Mutating a minibinder against a dimethyladenosine transferase

The target is a dimethyladenosine transferase from Actinomycetota, possibly a single domain of it, and the binder is a helical protein of 87 residues.

Target sequence: MNSPIRAEIFDTGNPKIKSARIVIDASAERIFSLLTNPQRHMDFDGSKTIQGNFSGPAKLELGSKFGMQMKLGIKYRILNTVVEFEENRRIAWRHLGRWRWRYELRPITPNQTEVTETFDGTTSISQLWLNMRKAYPWTQIAVAKTLVRLKELAESN

Starting binder sequence: MSPEERAYERRRHRFLQFFLEELSPASGISPEALEALRELVSSAPGEDLDPTFDILLSFSRDLSDDEIERILDRATEKMNAELERQQ

The two are predicted to dock like this:
Amino acid sequence: MNSPIRAEIFDTGNPKIKSARIVIDASAERIFSLLTNPQRHMDFDGSKTIQGNFSGPAKLELGSKFGMQMKLGIKYRILNTVVEFEENRRIAWRHLGRWRWRYELRPITPNQTEVTETFDGTTSISQLWLNMRKAYPWTQIAVAKTLVRLKELAESN
Amino acid sequence: MSPEERAYERRRHRFLQFFLEELSPASGISPEALEALRELVSSAPGEDLDPTFDILLSFSRDLSDDEIERILDRATEKMNAELERQQ
Repeated sequence: MNSPIRAEIFDTGNPKIKSARIVIDASAERIFSLLTNPQRHMDFDGSKTIQGNFSGPAKLELGSKFGMQMKLGIKYRILNTVVEFEENRRIAWRHLGRWRWRYELRPITPNQTEVTETFDGTTSISQLWLNMRKAYPWTQIAVAKTLVRLKELAESN
Repeated sequence: MSPEERAYERRRHRFLQFFLEELSPASGISPEALEALRELVSSAPGEDLDPTFDILLSFSRDLSDDEIERILDRATEKMNAELERQQ
């Protein structure tokens, strides 16, 4: 009975596309407000790759650029661009590697939303690199973890 | 480490090394940044998804997609040639 909250992993039919979905007891508007606020991304990032020093607008829209400034002997920045956007329904971004992270929201009721997160590698500038670093099995797990954290965040008051 | 894991690590290292070598003259990377990037390429990846390629790629922001693709092609060619000589 007391099973941990888990996202549903499902087969997309394409090995370069890894998805999971979860039902969140929150409105699509509330969930989307978290997705479009890049400073909140650290709060639900299941990959643990976000390390602070953030830049970008307070609210994302199509074409918005946002990123993290990091230091490794020198300063550098990984910059994302929002390339898919439908208010309260879909947002996706990519950096120069061109693979996409996508969120899709399907309202079930006014206060309950099905959220799907997808890693889309079909647009990658280098399949060699994605395969070499074993990105596809890793992202399958990462999207599921992110959705659980997003649910916890969106449902907290 | 298994022989398969060592082979992957060798391919990873050579690919990243050649990518950095091809990228550096095209992108205006400072000598200080280049040395830091060489050290990064030499480091073993951790448990998390390896960000090294993404970091190198971030230094190509002023290059066209065609230029980046040619750089990647040349790096791959050099990696493959090196691995064939070691057979």

The site spans a target helix bearing Leu128, Trp129, Met132 and Arg133, strands bearing Tyr76, His95, Arg98 and Trp99, and loops bearing Leu72, Ile74 and Ile125. All structures and effects on binding here are computed, not measured. Each variant is built on and compared with the baseline, the best design so far. Mutations are always in the binder.

1. The mutation p.Phe53Leu replaces a helix 3 ring that packs against target Trp99, Ile125, Ser126 and Trp129. How would it change engagement with the target? Prediction: it greatly weakens engagement. No reliable bound arrangement emerges. Leucine is hydrophobic too, but probably cannot reproduce the ring's fit among these residues.

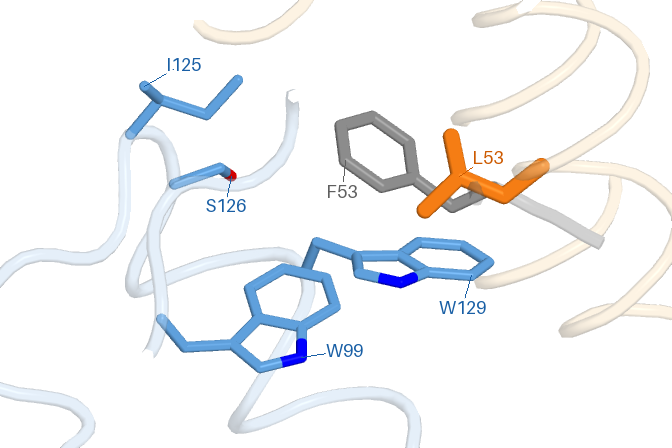
The mutation p.Phe53Leu beside target Trp99, Ile125, Ser126 and Trp129, with the old side chain gray, the new one orange and target residues blue. Dashes in these pictures mark polar contacts in a single prediction; the text goes by what most predictions agree on, which may be fewer bonds.

2. This variant pairs p.Leu49Val with p.Asp50Glu in helix 3. Leu49 rests on target Arg133, Ala135 and Trp138, while Asp50 touches target Trp129 and makes a backbone hydrogen bond with Arg133. Does it bind less well than the baseline? Prediction: yes, far less well. The model cannot place the binder with confidence. Shortening one side chain or lengthening the other could spoil the fit near target Arg133.

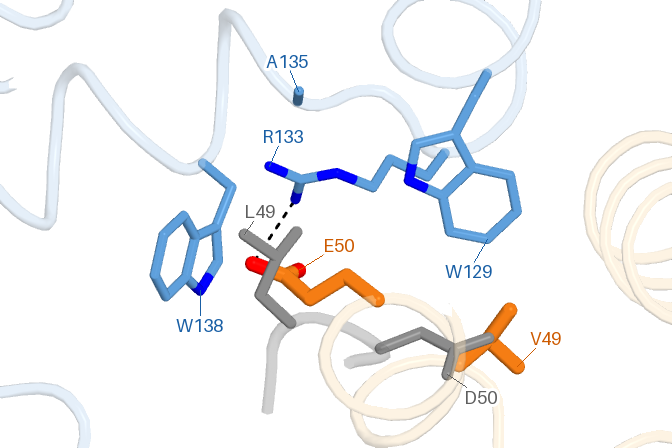
The mutations p.Leu49Val and p.Asp50Glu near target Trp129, Arg133, Ala135 and Trp138.

3. Here p.Arg11Ile accompanies p.Phe53Val. Arg11, in helix 1, grazes target Leu128 and Met132, and Phe53 sits against target Trp99, Ile125, Ser126 and Trp129. What verdict would you give the pair? Prediction: strongly unfavourable; binding goes down. The bound position is uncertain. Losing the ring may suffice, as in variant 1, although p.Arg11Ile could contribute.

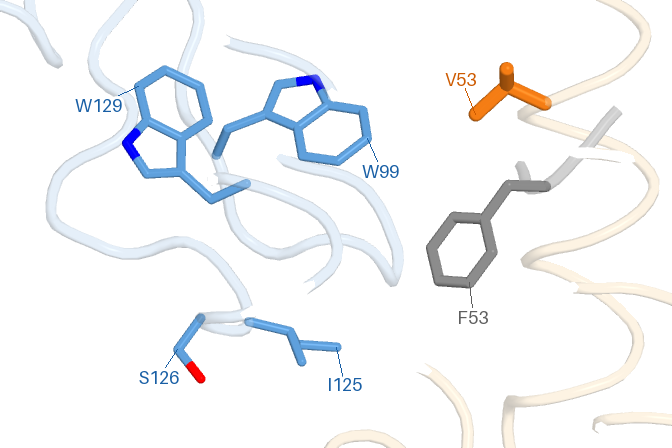
The mutation p.Phe53Val among target Trp99, Ile125, Ser126 and Trp129.

4. The mutations p.Leu49Lys and p.Leu57Gly replace helix 3 leucines, the first touching target Arg133, Ala135 and Trp138, the second target Leu96. Is binding preserved? Prediction: no, it is sharply reduced. No dependable complex forms in the model. Lysine may be repelled by target Arg133, and glycine may cost packing and helix stability, but their effects cannot be separated.

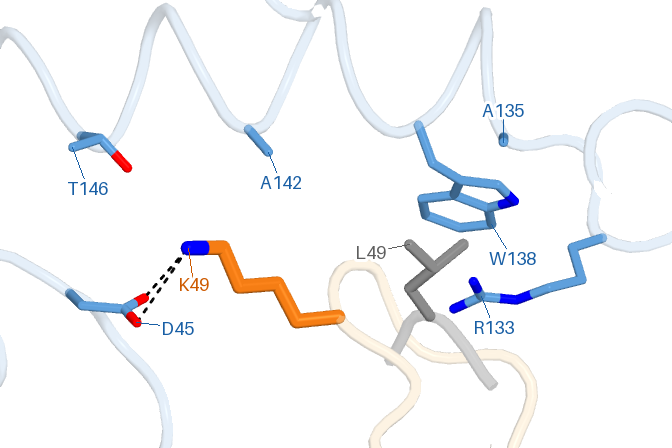
The mutation p.Leu49Lys near target Arg133, Ala135 and Trp138.

5. In helix 2, p.Ala33Met enlarges a residue that lies against target Ile74. How would it change engagement? Prediction: it weakens engagement considerably. Met33 finds no stable partner, and binder Leu49 and Asp50 lose packing, although binder Tyr8 gains hydrogen bonds to the backbone of target Asn131 and Met132. The longer side chain may displace the binder, but these mixed changes do not explain so large a drop.

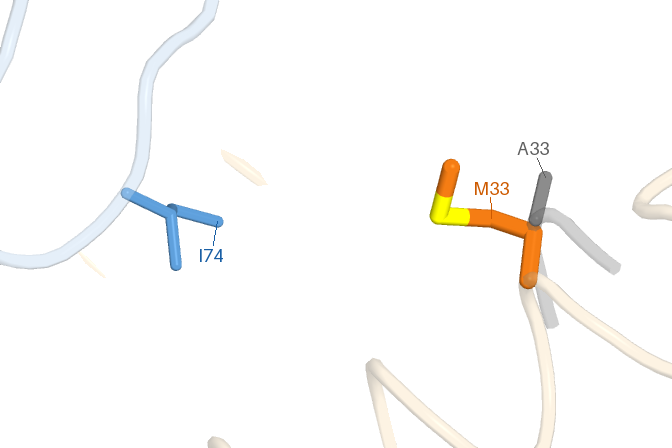
The mutation p.Ala33Met beside target Ile74.

6. This variant combines p.Leu16Phe and p.Ser58Met. Leu16, in helix 1, contacts target Trp129, while Ser58, in helix 3, brushes target Tyr76, Arg77 and Leu96. Does it bind less well than the baseline? Prediction: yes, much less well. The model settles on no trustworthy placement. Either bulky hydrophobic replacement might crowd the interface.

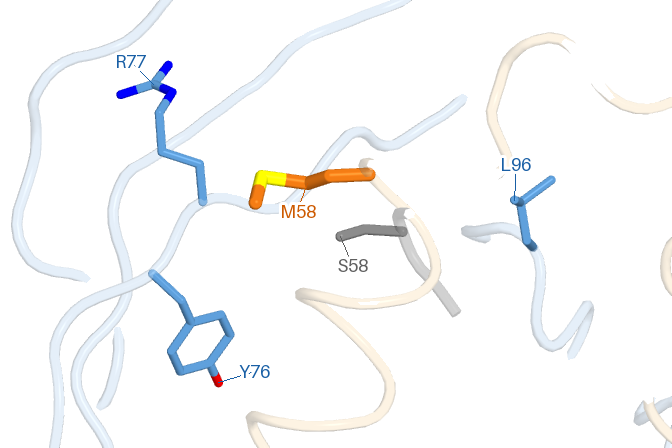
The mutation p.Ser58Met near target Tyr76, Arg77 and Leu96.

7. The mutation p.Ser58Asp puts a negative charge in place of the serine that skims target Tyr76, Arg77 and Leu96. What verdict would you give it? Prediction: favourable; binding goes up, and this variant becomes the baseline. Asp58 packs against target Tyr76 and Arg77 and hydrogen-bonds to the Arg77 backbone. The binder shifts, giving up contacts at its Ala33 and Leu49. Its Tyr8 and Arg12 now hydrogen-bond to the backbone of target Asn131 and Met132 respectively, and its Glu9 forms a salt bridge with target Lys134. A short hydrogen-bond acceptor probably suits this strand, with helix 1's new contacts perhaps adding to the gain.

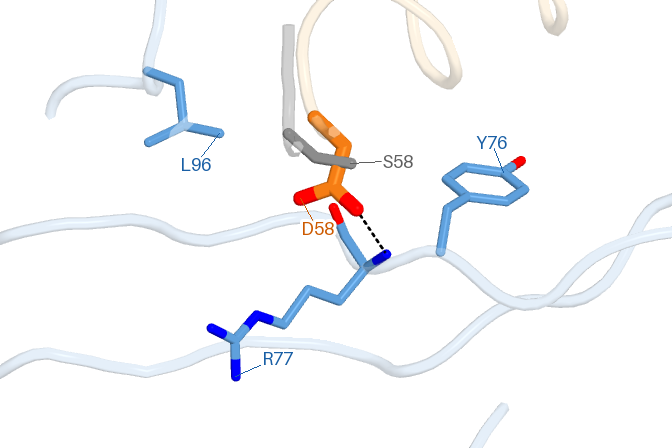
The mutation p.Ser58Asp near target Tyr76, Arg77 and Leu96.

8. Here p.Ala36Arg joins p.Asp50Gly. Ala36, in helix 2, only grazes target Ile74, whereas Asp50 now meets target Arg133 through packing, a salt bridge and a backbone hydrogen bond. Is binding preserved? Prediction: preserved and improved, so both mutations enter the baseline. Arg36 and Gly50 make only faint contact with those same partners, while binder Arg12 gains packing on target Met132. Glycine may give the binder room to settle, but the contacts do not clearly explain the gain or show which mutation earns it.

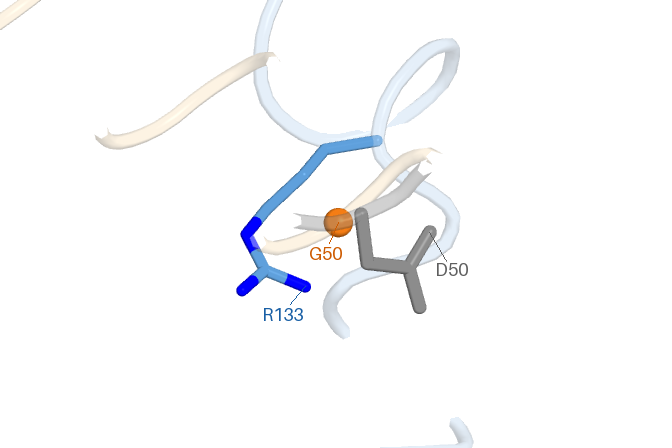
The mutation p.Asp50Gly beside target Arg133.

9. The mutation p.Arg12Met replaces a helix 1 arginine that hydrogen-bonds to the backbone of target Met132 and packs on Met132 and Lys134, despite sharing the lysine's charge. How would it change engagement? Prediction: it weakens engagement. Met12 packs against target Trp129, Met132 and Arg133, but the hydrogen bond disappears, as do the polar links from binder Tyr8 and Glu9. These apparently matter more than relief of charge repulsion.

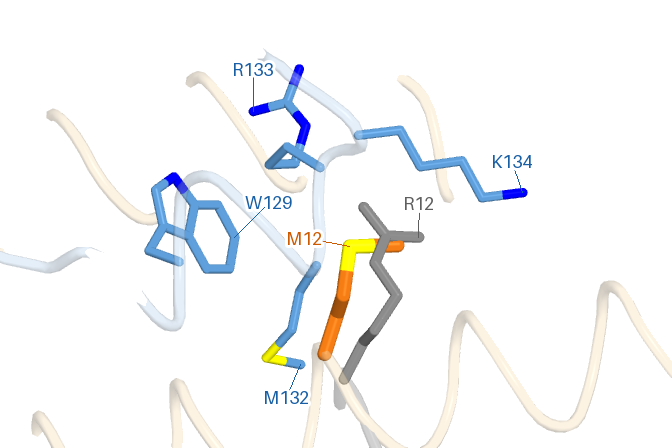
The mutation p.Arg12Met near target Trp129, Met132, Arg133 and Lys134.

10. In helix 3, p.Asp54Met replaces an aspartate that forms a salt bridge with target Arg133. Does this variant bind less well than the baseline? Prediction: yes, far less well. Met54 lies against target His95 instead, and helix 1 loses contacts with target Met132 and Lys134. The charge pair probably holds the binder in register in a way that added hydrophobic packing cannot.

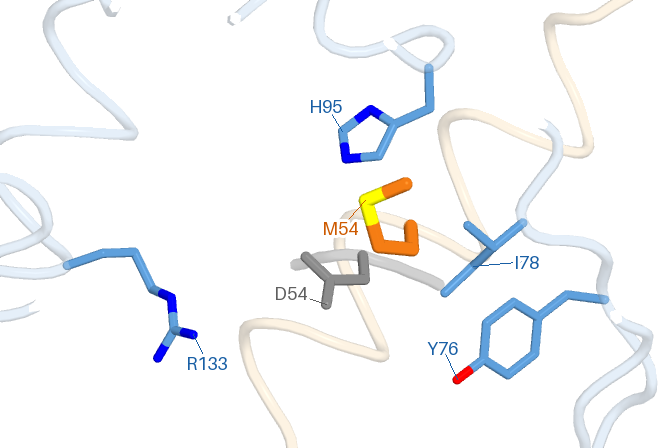
The mutation p.Asp54Met near target Tyr76, His95 and Arg133.

11. This variant carries p.Gly50His and p.Met79Val. Gly50 scarcely reaches target Arg133, and Met79, in helix 4, packs against target Met132. What verdict would you give the pair? Prediction: unfavourable; binding goes down. His50 hydrogen-bonds to target Arg133 and packs on it and Trp138, but Val79 has no lasting contact, and binder Leu16 leaves target Trp129. The lost hydrophobic packing may outweigh the new bonds, though histidine itself could be unhelpful.

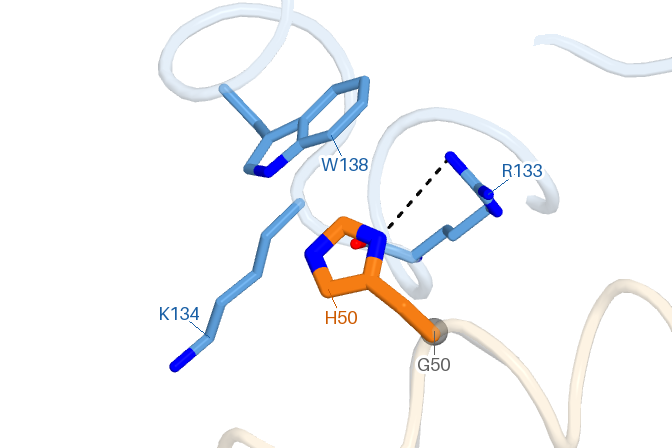
The mutation p.Gly50His near target Arg133, Lys134 and Trp138.

12. The mutation p.Pro51Asn replaces a helix 3 proline that rests on target Leu72. Is binding preserved? Prediction: no, it is greatly reduced. Asn51 only brushes target Tyr76 and Ile78, and binder Glu9 and Arg11 lose their holds on target Lys134 and Met132. The rigid, nonpolar proline may help orient the binder, at least with helix 4 as it stands.

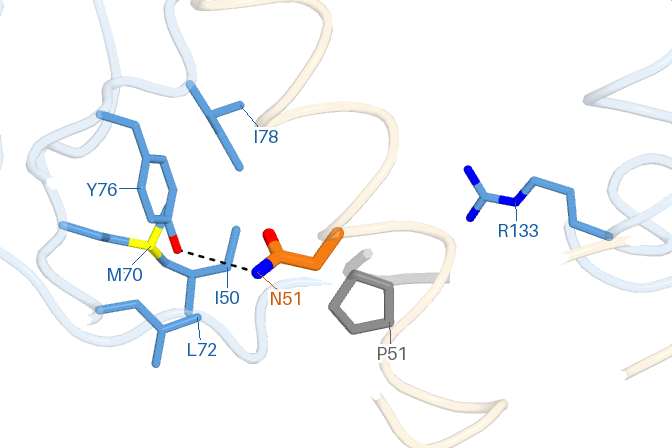
The mutation p.Pro51Asn near target Leu72, Tyr76 and Ile78.

13. Here p.Tyr8Arg accompanies p.Pro51Asn. Tyr8, in helix 1, hydrogen-bonds to the backbone of target Asn131 and packs on Met132 and Lys134, while Pro51 touches target Leu72. How would the pair change engagement? Prediction: it weakens engagement severely. Asn51 packs on target Met70 and Leu72, while Arg8 loses the hydrogen bond and sits against the like-charged target Lys134. Repulsion may contribute, but p.Pro51Asn causes a large drop by itself.

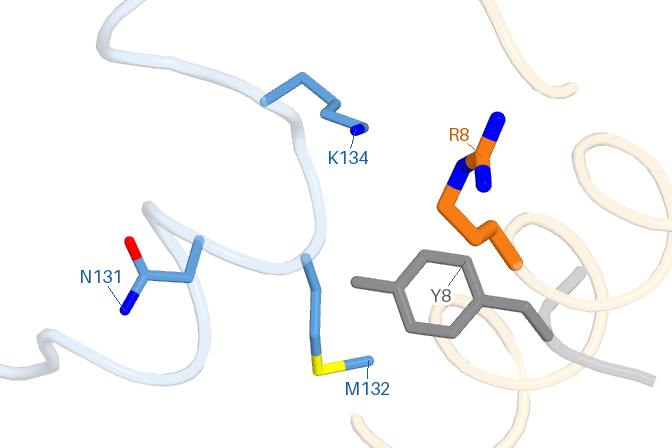
The mutation p.Tyr8Arg near target Asn131, Met132 and Lys134.

14. This variant combines p.Arg11Ala with p.Pro51Asn, replacing residues that pack on target Met132 and Leu72 respectively. Does it bind less well than the baseline? Prediction: yes, much less well. Ala11 hardly reaches target Met132, Asn51 just grazes target Arg133, and helix 4 loses some contacts with target Ile125 and Met132. The proline's loss could account for this, leaving the role of Arg11 unresolved.

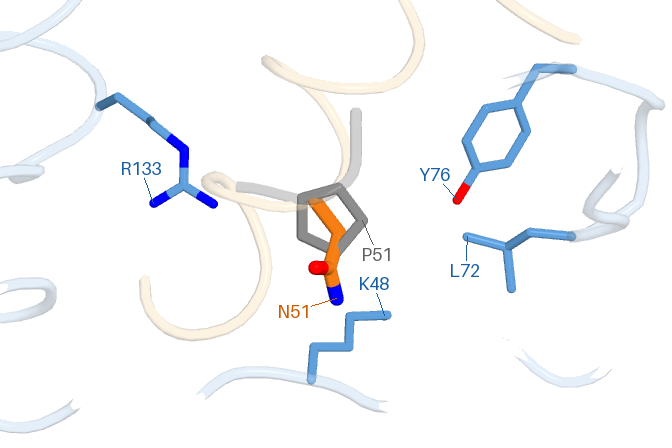
The mutation p.Pro51Asn near target Leu72, Tyr76 and Arg133.

15. The mutation p.Asp48Gln neutralises a loop residue with no consistent target contact. What verdict would you give it? Prediction: neutral; binding is about flat, and the baseline stands. Gln48 reaches target Leu72, while binder Leu16 loses touch with target Trp129. These changes may cancel, or this peripheral position may matter little.

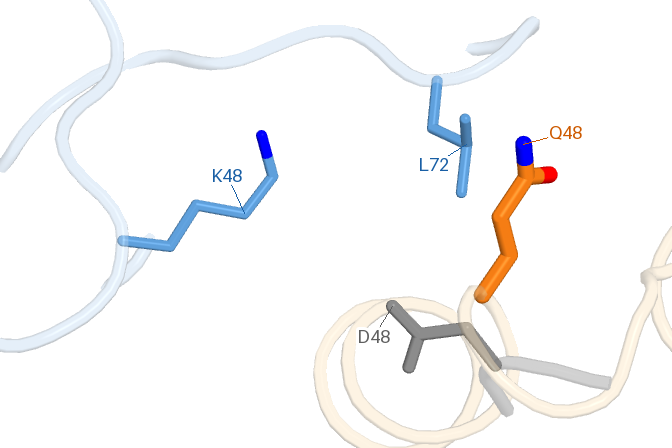
The mutation p.Asp48Gln near target Lys48 and Leu72.

16. The mutations p.Tyr8Gly and p.Glu9Lys alter neighbours in helix 1. Tyr8 contacts target Asn131, Met132 and Lys134, and Glu9 forms a salt bridge with that lysine. Is binding preserved? Prediction: no, it falls steeply. Neither new residue holds on to the target, and binder Phe19 leaves target Trp129. Removing the ring and reversing the charge probably loosen this end of the helix, in unknown proportions.

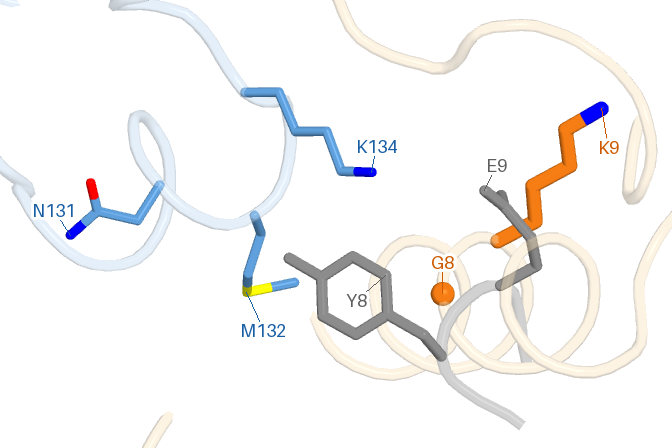
The mutations p.Tyr8Gly and p.Glu9Lys near target Asn131, Met132 and Lys134.

17. Here p.Pro51Asn comes with p.Leu72Met. Binder Pro51 touches target Leu72, while the binder's own Leu72, in helix 4, packs on target Trp129. How would the pair change engagement? Prediction: it leaves engagement about unchanged, so the baseline stays. Asn51 lightly touches target Leu72 and Tyr76, and Met72 packs on target Ile125 and Ser126. Comparison with variant 12 suggests that the flexible methionine compensates for losing proline, although it is not tried alone.

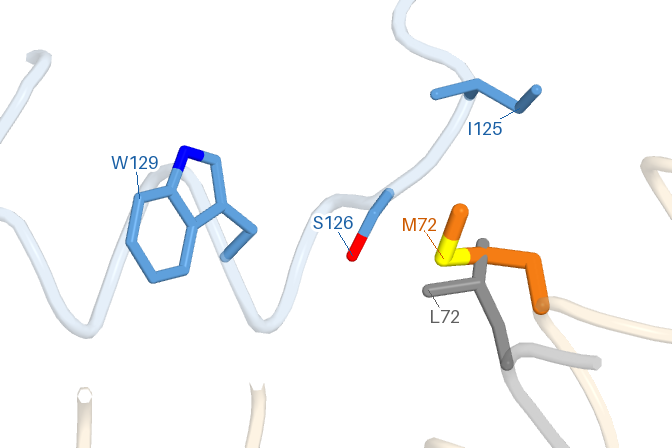
The mutation p.Leu72Met near target Ile125, Ser126 and Trp129.

18. The mutation p.Phe53Trp enlarges the ring that now lies against target Trp129, Met132 and Arg133. Does this variant bind less well than the baseline? Prediction: yes, far less well. Trp53 keeps the same partners, but binder Tyr8 and Arg11 lose packing on target Met132, and binder Phe15 on target Trp129. The bigger ring probably nudges helix 1 away. Since smaller replacements also fare poorly, the fit appears specific to phenylalanine's size and shape.

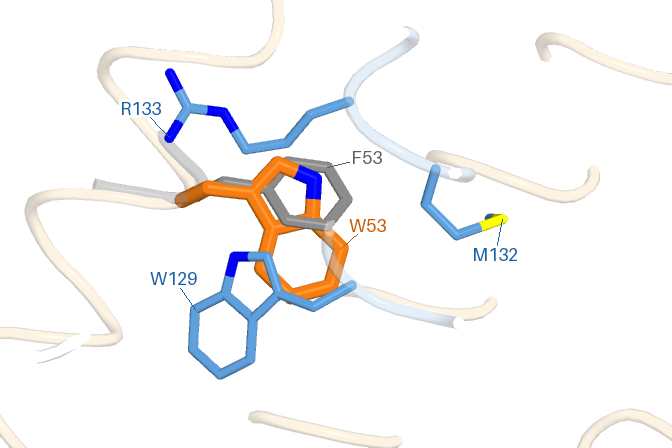
The mutation p.Phe53Trp against target Trp129, Met132 and Arg133.

The best design overall is variant 8, carrying p.Ala36Arg, p.Asp50Gly and p.Ser58Asp. It is predicted to bind far better than the start, with a confidently modelled interface.

Final binder sequence: MSPEERAYERRRHRFLQFFLEELSPASGISPEALERLRELVSSAPGEDLGPTFDILLDFSRDLSDDEIERILDRATEKMNAELERQQ

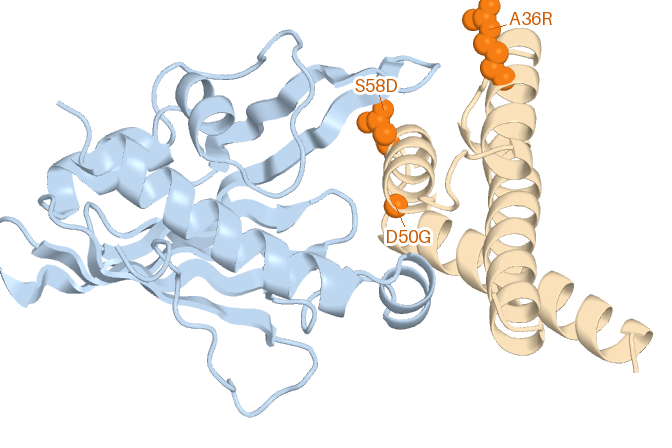
The final complex, with the target pale blue, the binder pale orange and side chains that differ from the start as orange spheres.

The predictions favour hydrophobic cover for target Leu128, Trp129 and Met132, supplied by binder Phe53 together with Phe15, Leu16, Phe19, Leu72, Thr76 and Met79. Binder Pro51, Ile55 and Phe59 cover the patch formed by target Leu72, Ile74 and Tyr76. Of these positions, only 51 and 53 are mutated alone.

Around this core, the predictions favour well-placed polar groups on the binder: aspartate at 54 for target Arg133, aspartate at 58 for the backbone of target Arg77, and arginine at 12 for the backbone of target Met132. Binder Tyr8 and Glu9, facing target Asn131 and Lys134, look worth keeping as a pair, as do the jointly introduced Arg36 and Gly50.

They disfavour resizing binder Phe53, placing methionine at 12 or 54 (or at 33 in the starting design), and changing Pro51 to asparagine without a compensating mutation. A new contact is no guarantee of better predicted binding, especially when it comes at the cost of helix 1's hold on the target.